A tryptophan, set in a loop between a proline and a histidine, marked our site on bacterial dihydrofolate reductase. The site also took in a helix bearing leucines and a phenylalanine, and loops carrying lysines and arginines. Against it lay two helices of a 63-residue minibinder. The structures and binding effects were all model predictions, and experiments might show something different.

The target: MEINLIVAVDEKNGIGKDNKLPWHLPADLLHFKKLTTGFPIIMGRKTFDSIGRVLPNRRNIVISRQSNLEIPGAEVTDSLQGALDLCKDEKDVFIIGGAQIFGQALPLADSIYLTVIKHDFDADTFFPPIDKQNWKESTVCIEKPDEKNIYSYSFIKYIKA

The starting binder: GKEEVEELLKELFIRYFALFDLYEEKKKKYGEKGPPTQAVYKMEVQVLKEHRAALAELKRLSQ

Modelled complex:
């Protein structure tokens, strides 16, 4: 089972502000959709609440300490390890946030799919530092703004060194 | 108010997410330049404009 982190960050490594994405980048959303369709997505409760909906065509797994929480169309568990155990027969799983879940998952991850948006969105929540001694860039795609994507951005895949 | 804009952003996110599937369906059947594909593209652009306006309004209400 491959454990993948997938995340978009601003130029200051920010992932959110006030528990929300402060940007809309359609190319990143399409990239996320293409990579995660057909595979489980694992997220914290705050991330689920920020999205506000169960995403179609994939297992949605929400980590919450609330013992009686039921989310129609999603699976709920109380820990990252519990979420991973639910996925033991899966080829790939994707950790999609938030910051606390990324921090727990980073030591366990096989790959990081990172989108870097070349803009400062004044974030208050950040992705953990990626140690370049432990992670190697496998692919890098640099993209210019267009009609639908008003920021410069890069898609970067990291694999364990 | 702020809560109404936040709920709108969630609705626009899911709507945009679904339009990707519709675009790929039309592209596969009619090609990228086919009229049905271009119609979905215009819908994507319209949802994007609404999303940007909602983000700008949320920023204004938060200051």
């Amino acid at each position: 089972m491959e454990i993948n982190l997938i995340v978009a960050v601003d130029e200051k490594n920010g992932i959110g502000k006030d528990n929300k994405l402060p940007w809309h980048l359609p190319a990143d959303l399409l990239h996320f959709k293409k990579l995660t369709t057909g595979f489980p997505i694992i997220m914290g409760r705050k991330t689920f609440d920020s999205i506000g909906r169960v995403l179609p065509n994939r297992r949605n797994i929400v980590i919450s300490r609330q013992s009686n929480l039921e989310i129609p169309g999603a699976e709920v568990t109380d820990s990252l390890q519990g979420a991973l155990d639910l996925c033991k027969d899966e080829k790939d799983v994707f950790i999609i946030g938030g910051a606390q879940i990324f921090g727990q998952a980073l030591p366990l991850a096989d790959s990081i799919y990172l989108t870097v948006i070349k803009h400062d969105f004044d974030a208050d929540t950040f992705f953990p530092p990626i140690d370049k001694q432990n992670w190697k860039e496998s692919t890098v795609c640099i993209e210019k703004p267009d009609e639908k994507n008003i920021y410069s951005y890069s898609f970067i895949k990291y694999i364990k060194a | 108010g702020k809560e109404e804009v936040e709920e709108l952003l969630k609705e626009l996110f899911i709507r945009y997410f679904a339009l990707f599937d519709l675009y790929e369906e039309k592209k596969k059947k009619y090609g990228e330049k086919g009229p049905p594909t271009q119609a979905v593209y215009k819908m994507e652009v319209q949802v994007l404009k609404e999303h940007r306006a909602a983000l700008a309004e949320l920023k204004r209400l938060s200051q």

Each variant was built on and compared with the baseline, meaning the best design up to that point.

We began with F17V, in the binder's first helix, where F17 lay against target L29, F32, K33, P56 and R58. On this prediction, the replacement weakened binding. The variant could not be placed reliably, but valine was probably too short to span that broad, largely nonpolar patch.

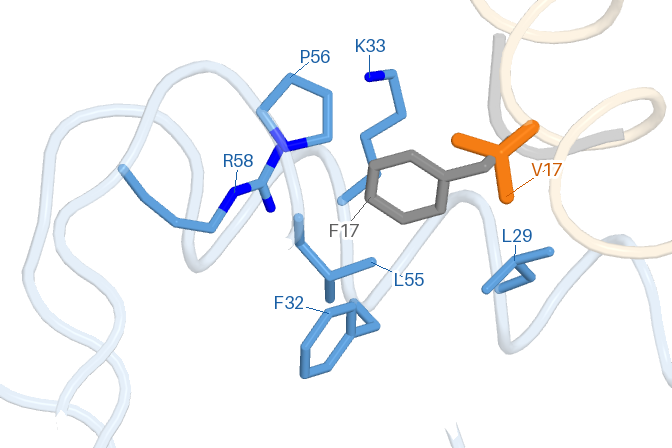
F17V laid onto the baseline pose, with the old side chain gray, the new one orange, and target residues, including L29, F32 and P56, blue. In every panel, a dashed line is a polar contact in that particular model; some don't hold up in repeat predictions, and the text doesn't count them.

Nearby, I14F changed an isoleucine that rested on target R53. Afterward, the predicted affinity was higher, and this became the baseline. F14 still met R53, while binder Y16 gained a hydrogen bond to target K148 and binder F17 reached target L55. A flat ring may have fitted better along the arginine and helped seat the helix.

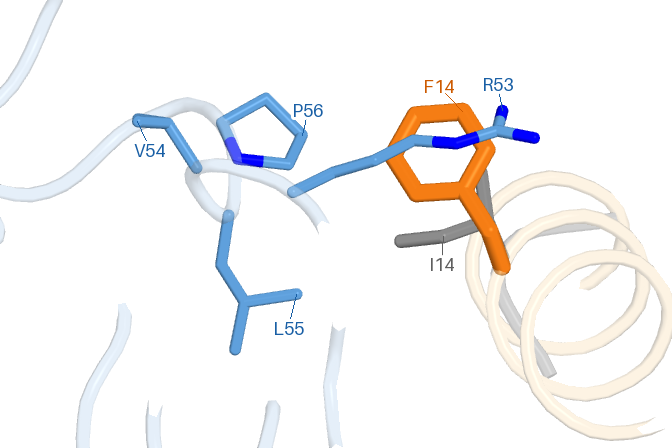
I14F beside target R53, V54, L55 and P56.

On the second helix, L55K replaced the binder's own L55, which touched target P22 and that loop tryptophan, W23. The computed verdict was affinity-reducing, so leucine stayed. No dependable pose emerged; a charged tip presumably suited those rings less well than leucine did.

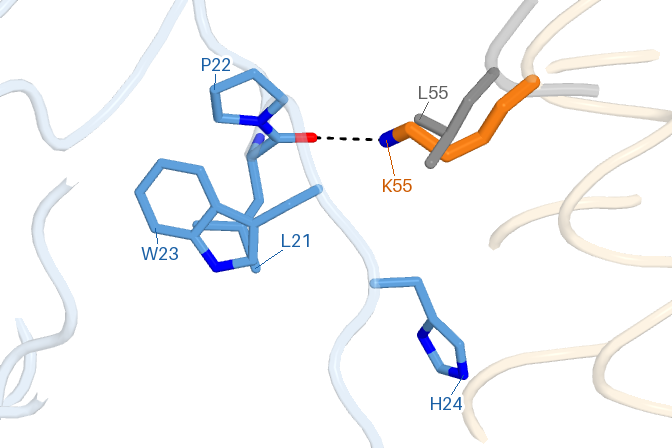
Binder L55K near target P22, W23 and H24.

Y16N, E44Y and L48W came together. Binder Y16 and L48 both touched target H24 and P26, and target K148 made a hydrogen bond with Y16, a salt bridge with E44 and a packing contact with L48. The trio was predicted to make binding far weaker and was dropped. The pose was uncertain, and this variant could not apportion the blame.

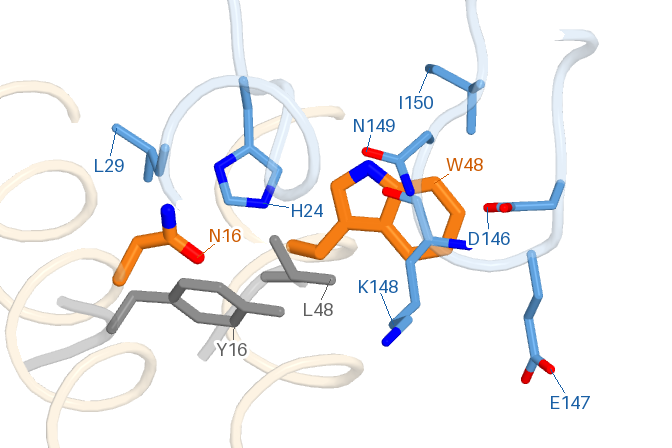
L48W and Y16N near target H24, L29 and K148.

F17W enlarged the ring facing target L29, F32, K33, L55, P56 and R58. With tryptophan, the modelled affinity was higher, and the replacement was carried forward. W17 kept the same partners, while binder F13 and F14 both reached target L55, and F14 also met target I51. The larger ring probably filled the patch more completely, consistent with valine's poor showing.

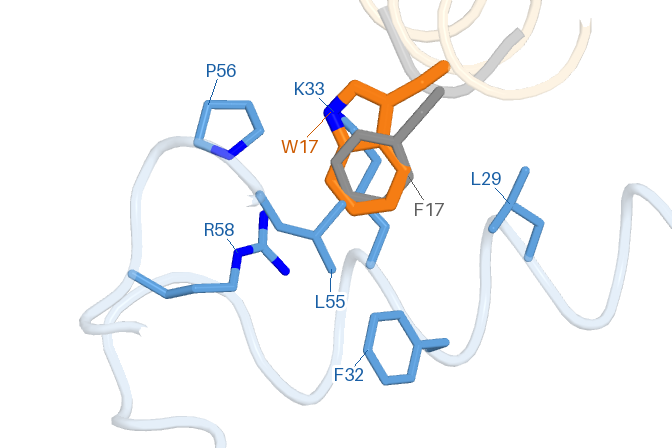
F17W against target L29, F32, K33, L55, P56 and R58.

E44Y then appeared alone, replacing the glutamate paired with target K148. The prediction marked it as strongly affinity-reducing, and E44 stayed. No trustworthy complex resulted, but losing the charge pair, or adding a bulky ring, was a likely cause. This replacement might have accounted for the earlier trio's result, which left the effects of Y16N and L48W unresolved.

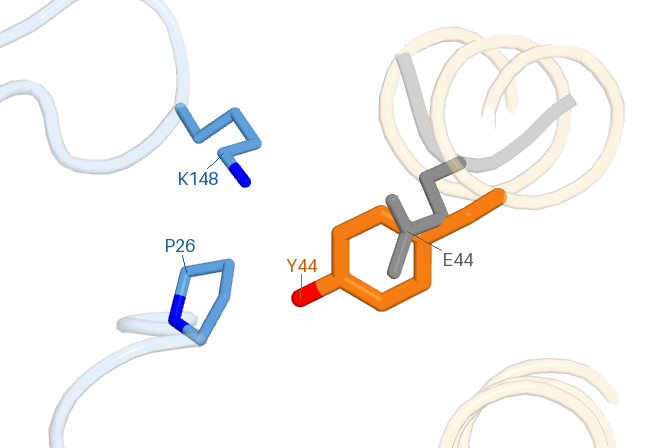
E44Y beside target P26 and K148.

Another variant combined E11D, F14K and L55A. Binder E11 only grazed target R53, F14 lay on target I51, R53 and L55, and binder L55 covered target P22 and W23. In the model, binding became much weaker, with no settled pose, and the baseline held. Stripping nonpolar surface from both helices and putting a lysine near an arginine could each have contributed.

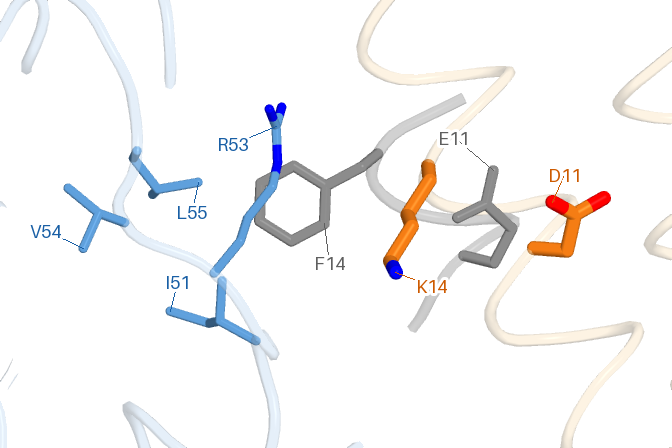
F14K and E11D near target I51, R53 and L55.

F14I put the original isoleucine in place of the ring touching target I51, R53 and L55. After this replacement, the expected affinity was far lower, so F14 remained. The binder's placement was unclear, but the result echoed the earlier comparison, now with W17 present: a branched side chain seemed a poor substitute for the ring.

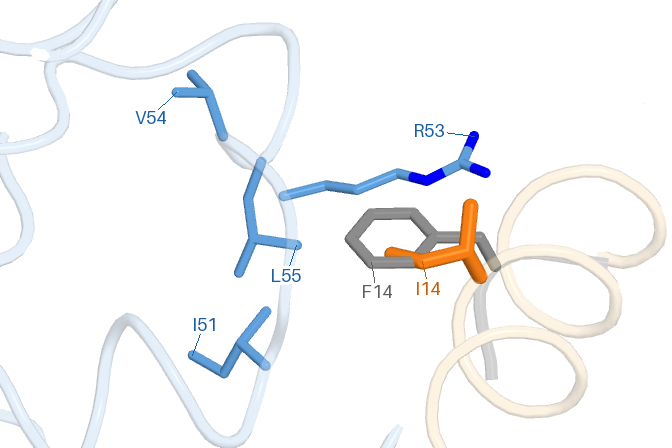
F14I alongside target I51, R53, V54 and L55.

What about F14Y, which added a hydroxyl to that same ring on target I51, R53 and L55? It was computed to be sharply affinity-reducing and was set aside. With no reliable structure, we could only infer that the hydroxyl lacked room or a hydrogen-bonding partner. Being aromatic was apparently not enough.

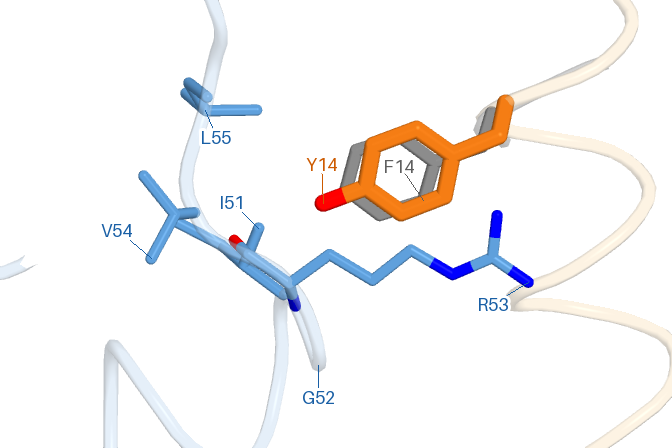
F14Y near target I51, G52, R53 and L55.

F13Y, W17R and D21Q arrived as a group. Binder F13 touched target L29 and L55, W17 covered the patch around target F32, and D21 formed a salt bridge with target K33. Together they made predicted binding far weaker, and none was kept. The pose was unresolved. Arginine near target K33 and R58, a buried hydroxyl and a lost charge pair were all plausible costs that we could not separate.

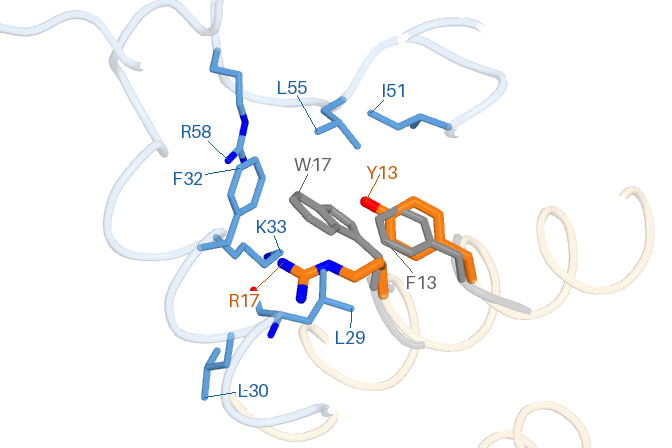
W17R and F13Y laid onto the baseline pose, near target L29, F32, K33, L55 and R58.

F14V exchanged the ring on target I51, R53 and L55 for a small, branched side chain. The computed affinity was much lower, and the baseline stood. No convincing arrangement was found, but valine probably could not cover what phenylalanine had, much as with isoleucine.

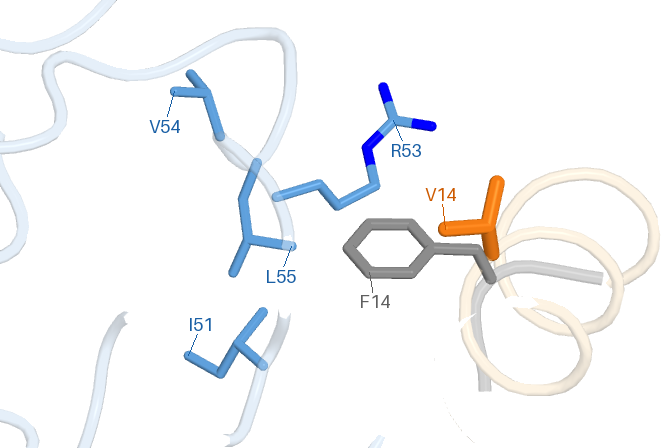
F14V facing target I51, R53, V54 and L55.

F20M replaced a binder ring that contacted target P26, L29, L30 and K33. The model's verdict was affinity-enhancing, and M20 joined the baseline. Methionine kept L29, L30 and K33 but gave up P26, and binder Y16 lost touch with target H24. Those contacts did not explain the gain, though a flexible chain may have settled more comfortably against the target's helix.

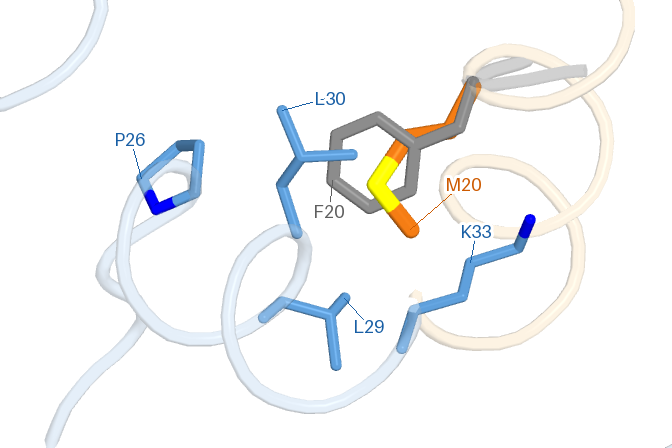
Binder F20M against target P26, L29, L30 and K33.

Q38K, L48T and R52Y all fell on the second helix. Q38 had no lasting target contact, L48 touched target H24, P26 and K148, and R52 leaned on target I150 while hydrogen-bonding to the backbone of K148. On this prediction, the set strengthened binding, and all three were carried forward.

K38 still had no steady partner, and T48 kept leucine's contacts. Y52 hydrogen-bonded to the backbone of target H24, K148 and I150, and lay against H24 and I150. Elsewhere, binder Y16, V45 and L55 picked up target L29, E147 and H24, respectively, while binder K10 lost target G52. Tyrosine bridging two target loops was an appealing explanation, but no variant isolated it.

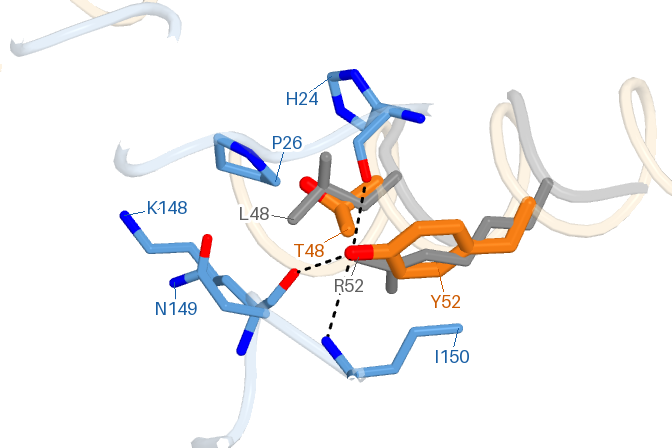
R52Y and L48T among target H24, P26, K148 and I150.

Back on the first helix, F13L removed a ring that touched target L29 and L55. Afterward, the predicted affinity was about the same, and the baseline kept F13. L13 held only L29, while binder K10 gained target S50. The contact between position 13 and target L55 seemed dispensable, or its loss was offset.

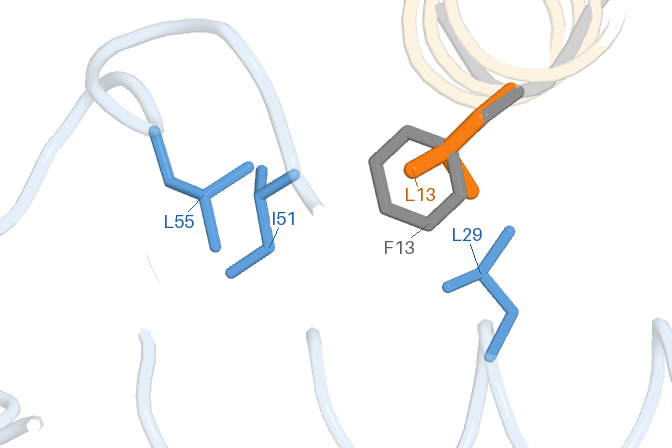
F13L near target L29, I51 and L55.

E6D shortened an acidic side chain that lay against target K20 and formed a salt bridge with it. The prediction read as roughly affinity-neutral, so E6 stayed. Aspartate preserved both interactions, probably because the flexible lysine could accommodate either length.

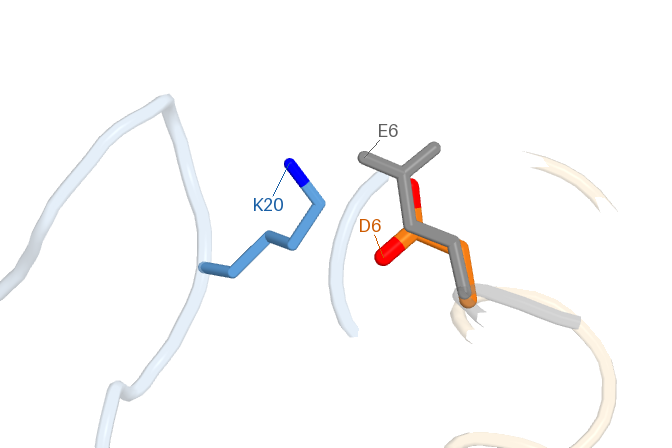
E6D beside target K20.

D21K reversed the charge of the binder residue paired with target K33. As modelled, this weakened binding, and D21 was retained. The new lysine made no persistent contact with the target. The lost salt bridge was the likely cost, perhaps with some repulsion between the two lysines.

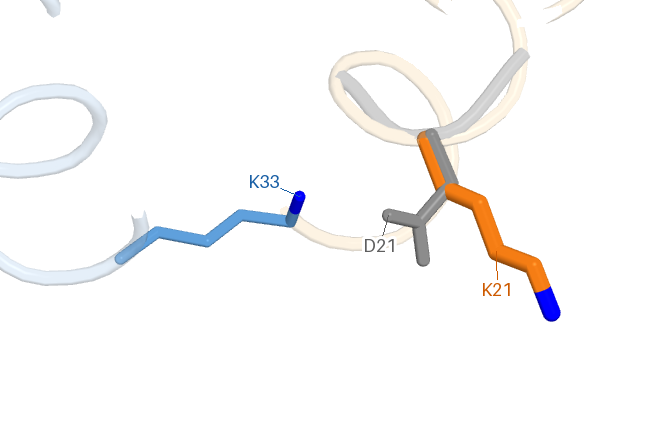
Binder D21K beside target K33.

F13I put isoleucine in place of the phenylalanine on target L29 and L55. The expected affinity was essentially unchanged, and so the baseline stood. I13 touched only L29, binder K10 gained target S50, and binder T48 lost target H24. As with leucine, a medium-sized nonpolar side chain appeared sufficient here.

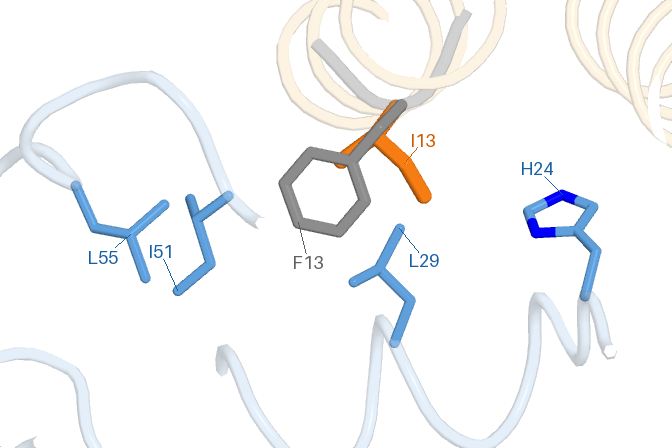
F13I with target H24, L29, I51 and L55.

The best design overall therefore carried I14F, F17W, F20M, Q38K, L48T and R52Y. It was predicted to bind far better than the start, with a confidently modelled interface.

Its sequence: GKEEVEELLKELFFRYWALMDLYEEKKKKYGEKGPPTKAVYKMEVQVTKEHYAALAELKRLSQ

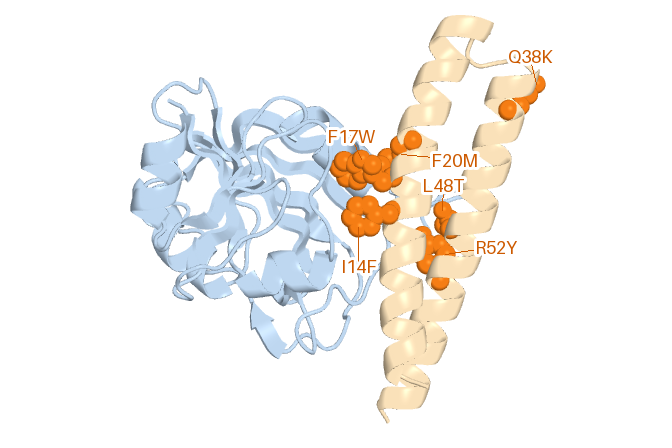
The whole final complex, with the target pale blue, the binder pale orange, and side chains that differed from the start as orange spheres.

So what did this target want from a binder? The predictions favored a nonpolar core on the first helix: tryptophan at 17 over the patch around target F32, phenylalanine at 14 against target I51, R53 and L55, and methionine at 20 along target L29 and L30. Position 13 accepted phenylalanine, leucine or isoleucine. On the second helix, they favored leucine at 55 against target P22 and W23, and tyrosine at 52 with threonine at 48 and lysine at 38, supported only as a set.

Around that core, they favored acidic side chains facing the target's lysines: binder E44 for K148, binder D21 for K33, and either acid at position 6 for K20. The things to avoid were valine at 17, a smaller branched side chain or an added hydroxyl at 14, tyrosine at 44, and lysine at binder position 21 or 55.